Fitting a Minibinder to an AMP-Binding Protein

How can a small protein grip a surface where greasy side chains lie among charges and exposed backbone? Covering hydrocarbon is generally favorable, but any polar group covered along with it gives up water and needs a new partner. That is the problem posed by this site on an AMP-binding protein from Pseudomonadota.

The target sequence, possibly one domain of the protein, is: EALDRAVARHPDKILLDFSGELYTYAQVDSLSTKMANALATLGVKAGETVLTMLDNNIDAVTTWLAINKLCAVSVPINTALKGEFLRHQIADPVTSVVICEAAYLPRITPLAEQLQDVQHILHRGTLETVADCRIRVAPLDEWRGHDATPLANKPQP

The starting binder, 65 residues long, is: SDSAREANRIMSKLVDELIEAVDDDEVKKKIIDRAREIIKDTDNDFIKNLLQFFLNIFKDFFSSS

Computed backbone of the complex, before any changes:
């Protein structure tokens, strides 16, 4: 993969600059590998979808790269959606895992009974209370400390 | 869905090209422009959504000093 080759050649070059927050090739690879391992632990398999409802930040990039490392399918949705349009956009790809900003979670949890395929929501940012919800909700930060062991020997799907 | 898989293949190619562009701002601009053309020309909502996400995320390449 392009990232693996680039990390081997210039691990310390800057790949991303989020308004002065600099991330090297090695840092981006490490963060995305940790996220990929976390998603695999949740049962995300090659060919399956992972839905994201994220703003522009480093977690959005590393999450997409993580989904790609698993050979899974990323489905980012418009962060302005709510109500029936939101329900449809989440339900249509038949996804088990949603990754969203904590601010958007209150739009999703009231829809839980209509989102029977969704089993996990990982939220970015602080959430003081979790509403009664069939879906398992956990902070994304819980997964950032996961092992960065490379996925190089995974069988093809 | 097949449409979502196709969109991810297109985005993966664009991202791989950005990763390989390193410090070449002219190549990065061409990649961004090509993403805009694909969005303009497609009637596939998954491609539009995913490439708009790509543009929103990677526009910050222009904010480096």

Every structure and every change in binding here comes from computation, not from measurement. The binder meets the target through its first and third helices and nearby loops. Each mutant is compared with the baseline, the best design up to that point.

Should we consider S63->A a downgrade from the starting design? No, it is predicted to be a lateral move. This serine in the binder's tail has no steady target contact, and alanine only grazes the target's D17, so little is at stake. The baseline keeps serine.

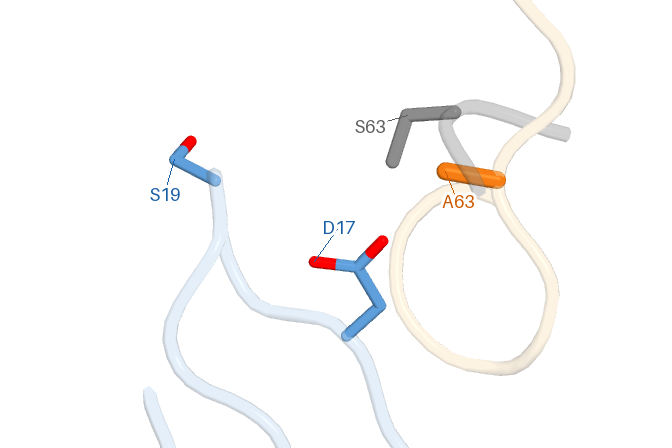
S63->A near target D17 and S19, with the old side chain gray, the new one orange and target residues blue. Each close-up shows one of several predicted models, with close polar atoms joined by dashes; the discussion ignores those that don't recur across predictions.

Can we make D60->G without worrying about losing binding? Yes, binding is expected to improve. The aspartate, in the third helix, only brushes target D17 and F18, whereas glycine forms a backbone-to-backbone hydrogen bond with D17. Removing a negative charge beside another probably helps, and glycine may let the main chains approach. Packing also rearranges, with binder N8 and L50 gaining contact with target W64 and F53 losing it. This mutant becomes the baseline.

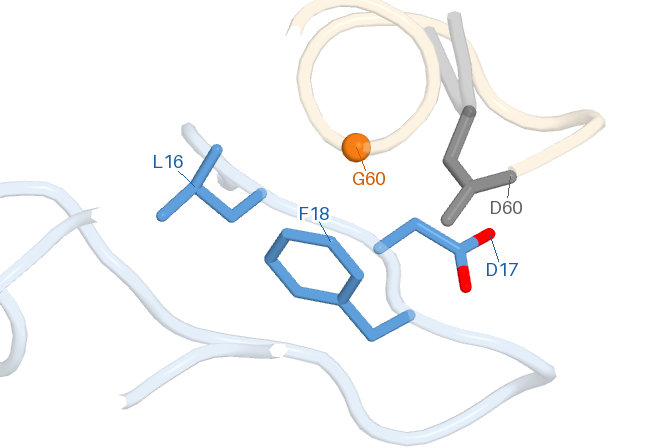
D60->G beside target L16, D17 and F18.

How does binding shift, if at all, with G60->Q? The prediction shifts downward. Glutamine keeps the backbone bond to target D17 and adds packing against F18, but binder F53, N56 and I57 lose contacts along the same helix. Since even a neutral side chain does worse, glycine's small size or flexibility seems to matter. Glycine stays.

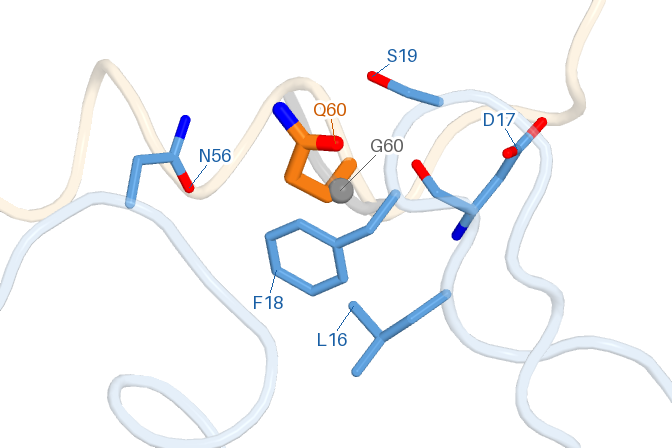
G60->Q with target D17, F18 and N56.

Would S12->H strengthen the binder's grip? No, it weakens the modelled grip. Serine, in the first helix, lightly touches target W64 and N68, and histidine makes a hydrogen bond to N68. The contacts do not explain the loss, though the ring may be awkward to accommodate here.

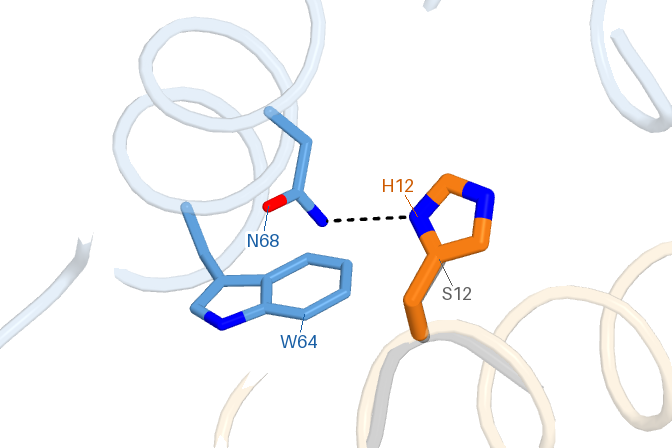
S12->H beside target W64 and N68.

Would you expect N8->H to loosen the hold? Yes, the computed hold loosens. Asparagine, a turn earlier in that helix, rests against target W64, V73 and S74 and hydrogen-bonds to the backbone of S74. Histidine keeps W64 and V73 but gives up S74 for a bond to N68. The compact amide appears better suited to the exposed strand backbone.

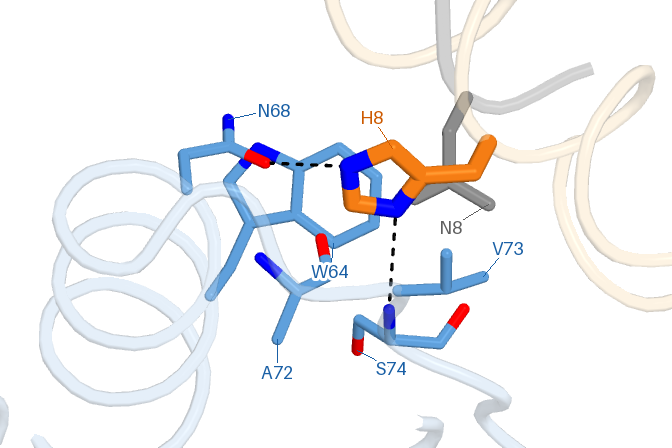
N8->H among target W64, N68, V73 and S74.

Is F61->L a downgrade from the baseline? Yes, a predicted downgrade. Phenylalanine, just past the third helix, covers target L15 and L16, while leucine reaches only L16. Several other contacts reshuffle, but a plausible reading is that leucine is too small to span this hydrophobic stretch of strand.

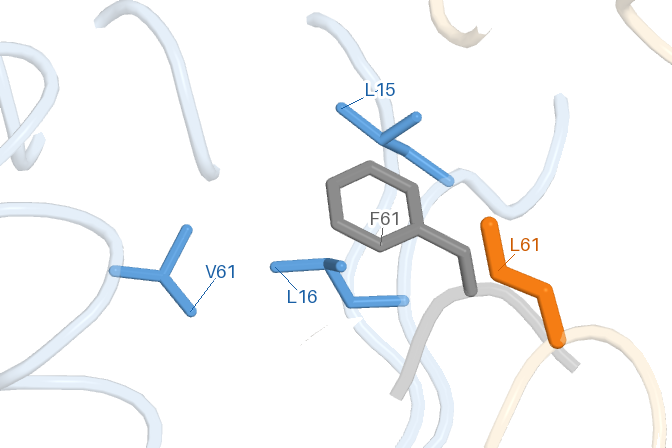
F61->L with target L15, L16 and V61.

Can we make I57->V without risking binding? No, predicted binding drops. Isoleucine in the third helix lies against target V61, and valine retains that contact while also touching target N56. Elsewhere, binder N8 and L50 lose W64 as S12 and F53 gain it. The shorter side chain may seat the helix differently, though the contacts give no clear cause.

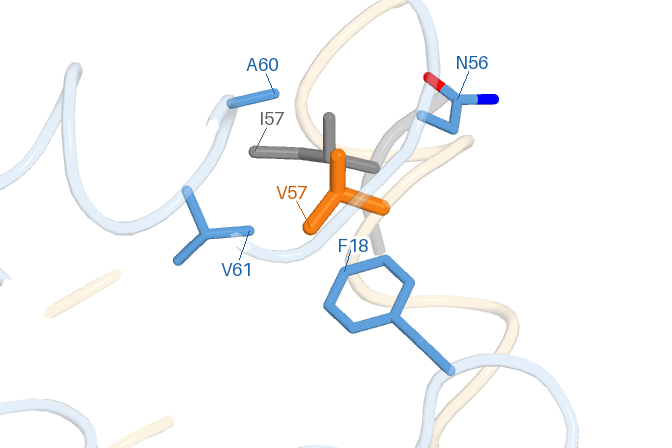
I57->V near target N56, A60 and V61.

Which way, if any, does binding move with L50->S? It moves upward in the prediction. Leucine in the third helix presses on target W64 and P76, while serine merely grazes P76. The first helix adjusts: binder R5 bonds to the backbone of target G47, S12 settles against W64, and N8 trades packing on W64 and S74 for a hydrogen bond to N68. Perhaps removing bulk lets that helix sit better. The baseline now carries G60 and S50.

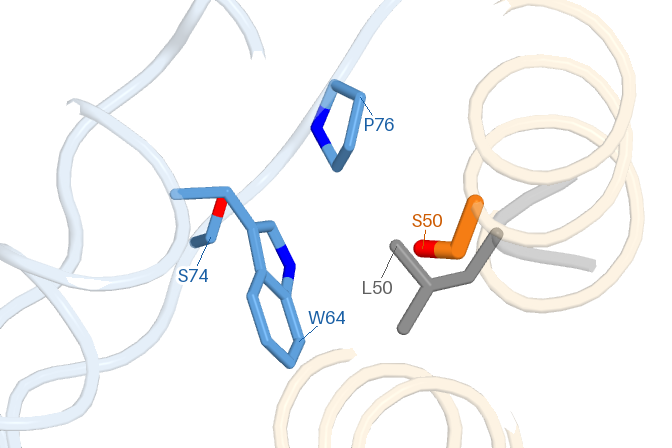
L50->S with target W64, S74 and P76.

Would F61->W give a stronger grip? No, the grip is predicted to weaken. Tryptophan covers target L15 and L16 just as phenylalanine does, but neighboring binder G60 loses its backbone bond to target D17. The larger ring may displace the main chain. With leucine also worse, phenylalanine looks like the best fit of those tried.

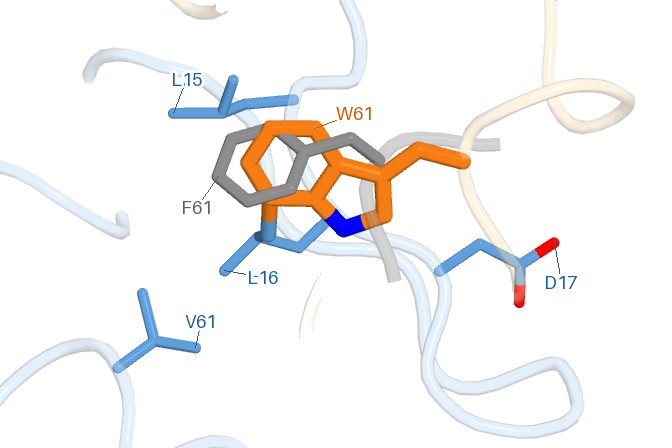
F61->W beside target L15, L16 and D17.

Would you expect I19->R to loosen the binder's hold? Yes, the modelled hold loosens greatly. Isoleucine, late in the first helix, nestles against target A2, L3 and Y25, with a backbone hydrogen bond to Y25. Arginine keeps only A2, and the binder shifts, losing contacts at N8, S12 and D16. A long, charged side chain is probably a poor match for this largely nonpolar niche.

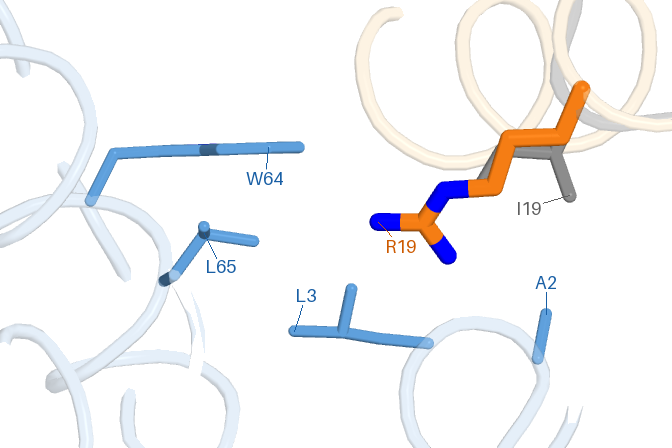
I19->R near target A2, L3, W64 and L65, with the old binder laid onto the new pose.

Should E20->D count as a downgrade? No, the prediction is essentially level. Glutamate, next along the helix, touches target A2 and forms a salt bridge with the target's R5. The shorter aspartate scarcely reaches either, suggesting that this bridge adds little, as is common where water competes. The baseline keeps glutamate.

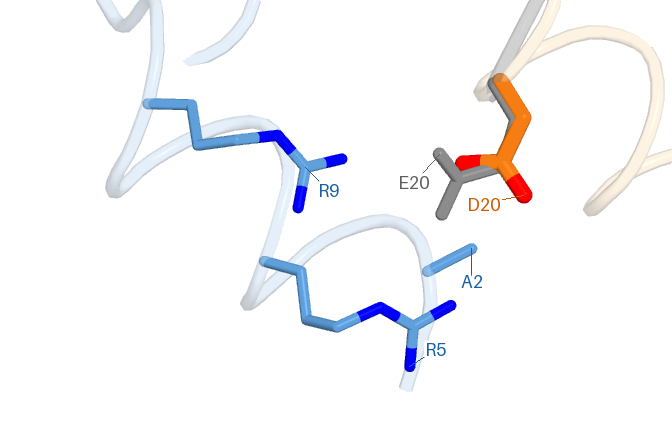
E20->D with target A2, R5 and R9.

Can we introduce D45->A without losing binding? Yes, binding is expected to hold steady. This aspartate, early in the third helix, has no lasting target contact, and alanine only skims target Q89. With no gain, the mutation is left behind.

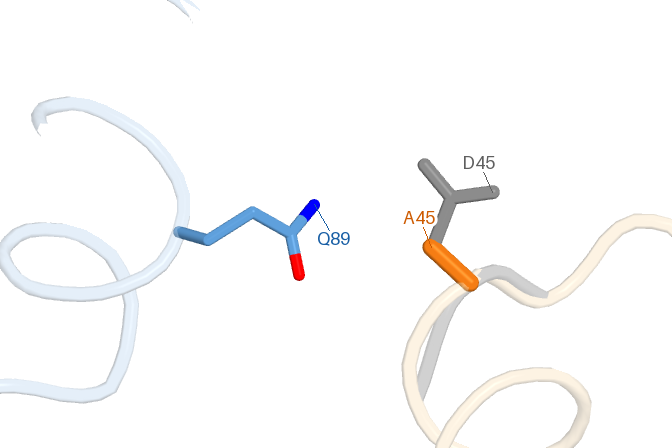
D45->A near target Q89.

How does binding respond to S64->Y? The prediction hardly shifts. Serine in the binder's tail makes a backbone hydrogen bond to target D17, while tyrosine finds no steady partner. That bond appears dispensable, perhaps because the chain end is mobile. Serine remains.

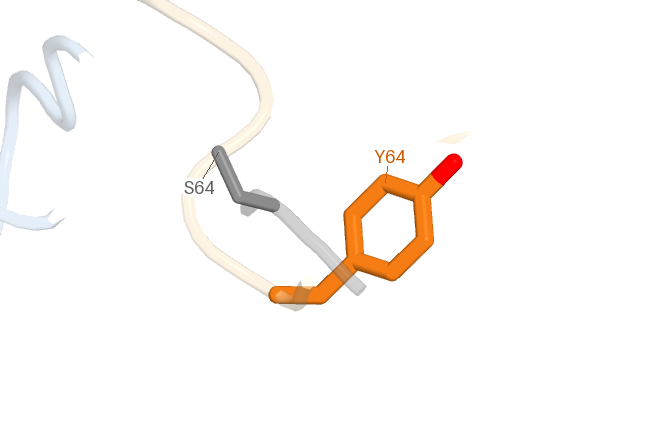
S64->Y with the old binder laid onto the new pose and no target residue close enough to draw.

Would R5->H strengthen the binder's grip? No, computed binding stays roughly where it was. The binder's arginine, early in the first helix, lies against target V73 and bonds to the backbone of G47. Histidine keeps only the packing, so the bond seems to be optional. The baseline retains arginine.

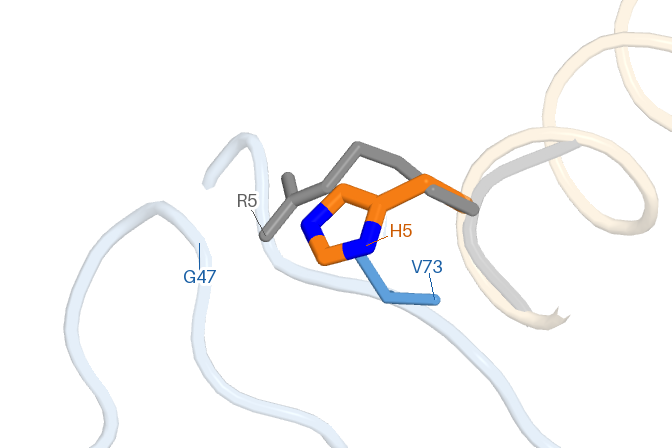
Binder R5->H beside target G47 and V73.

Would you expect D45->E to loosen the hold? No, the predicted hold is about the same. Glutamate extends from no steady contact to a glancing one with target Q89. Like alanine, it suggests that this position is peripheral, and it is not kept.

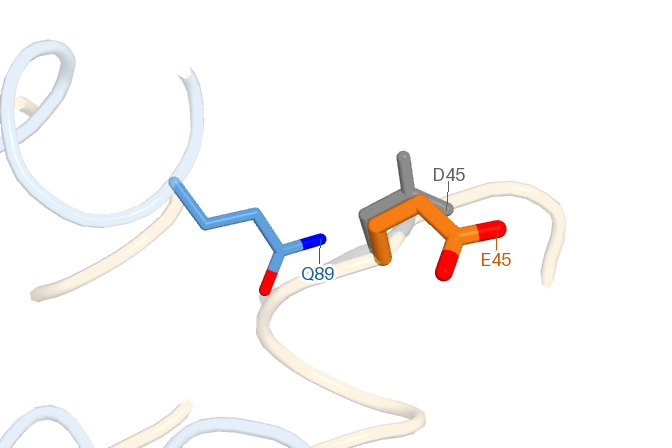
D45->E near target Q89.

Is F46->I a step down from the baseline? No, the model makes it a step sideways. Phenylalanine in the third helix leans on target V75, whereas isoleucine only brushes D92. The ring's contact with V75 alone seems to be worth little. The baseline is unchanged.

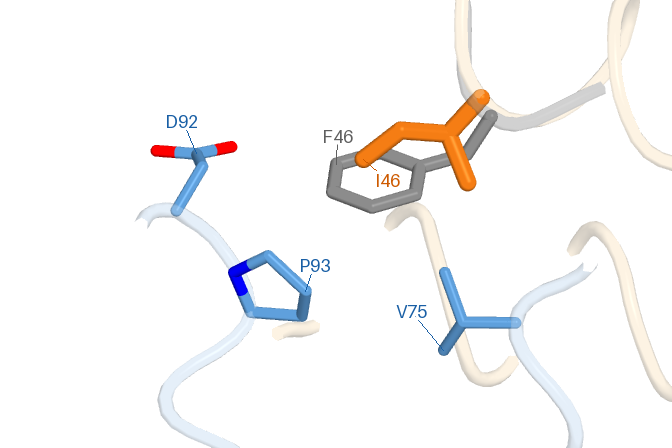
F46->I with target V75, D92 and P93.

Can we make M11->K without worrying about binding? No, predicted binding falls steeply. Methionine in the first helix lies against target W64, and so does lysine. However, binder N8 loses V73 and its bond to the S74 backbone, bonding to W64 instead, and binder F46 leaves V75. A charge in this hydrophobic contact probably costs hydration and disturbs the neighboring fit.

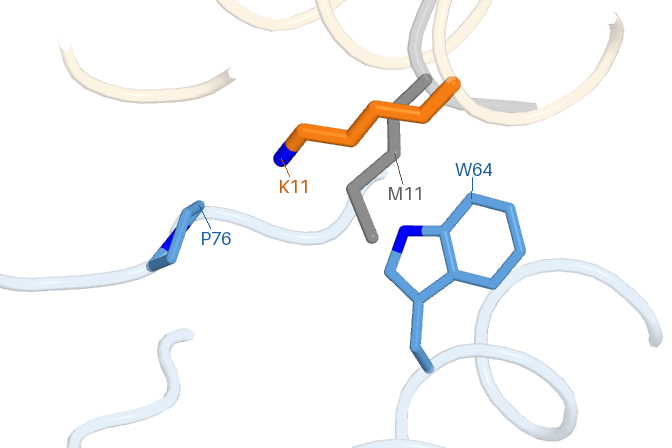
M11->K beside target W64 and P76.

How does binding shift, if at all, with F46->Y? The predicted shift is upward. Tyrosine keeps phenylalanine's contact with target V75, adds P93 and hydrogen-bonds to D92. A ring tipped with a hydroxyl plausibly suits a nonpolar patch bordered by a carboxylate. Farther away, binder F62 gains packing on target I14 and a backbone bond with L15, which may contribute. Y46 joins the baseline.

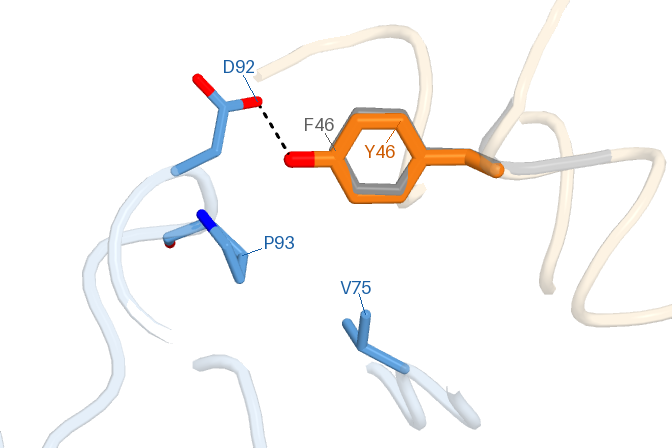
F46->Y among target V75, D92 and P93.

Would V15->I tighten the grip? No, modelled binding stays about level. Both side chains rest on target W64 from the first helix, and the extra carbon finds no new partner. Valine stays.

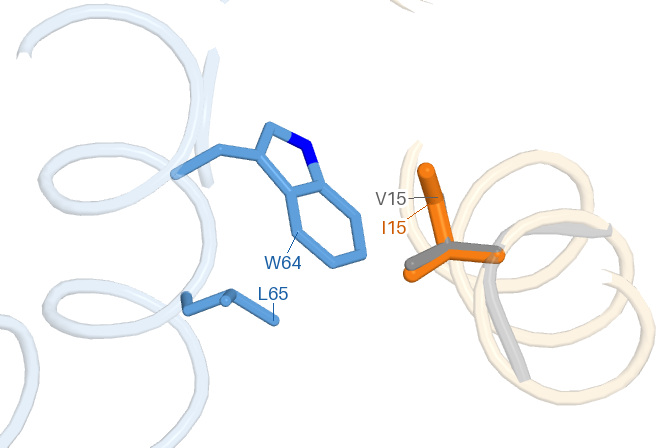
V15->I beside target W64 and L65.

The best design therefore combines D60->G, L50->S and F46->Y. It is predicted to bind far better than the start, with a confidently modelled interface.

Its sequence is: SDSAREANRIMSKLVDELIEAVDDDEVKKKIIDRAREIIKDTDNDYIKNSLQFFLNIFKGFFSSS

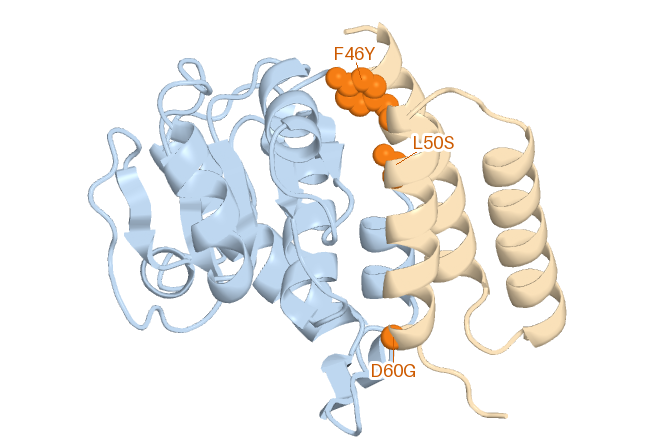
The final complex, with the target pale blue, the binder pale orange and side chains that differ from the start as orange spheres.

What, then, does this target want? The predictions favor uncharged, hydrophobic cover for its W64, supplied by binder M11, V15 and F53, with a small S12 alongside. They favor isoleucine at binder 19 against target A2, L3 and Y25, isoleucine at 57 against V61, and phenylalanine at 61 across L15 and L16. At the polar spots they favor asparagine at binder 8 for target N68 and the S74 backbone, tyrosine at 46 for D92, and glycine at 60 for the D17 backbone. Serine is preferred to leucine at 50.

The predictions argue most strongly against positive charge at binder 11 and 19, and also against histidine at 8 or 12, shortening 57, adding bulk at 60 or resizing 61. Binder positions 5, 20, 45, 63 and 64 appear tolerant of the changes tried. An added contact is no guarantee of better predicted binding, so judge each side chain by how the rest of the interface settles around it.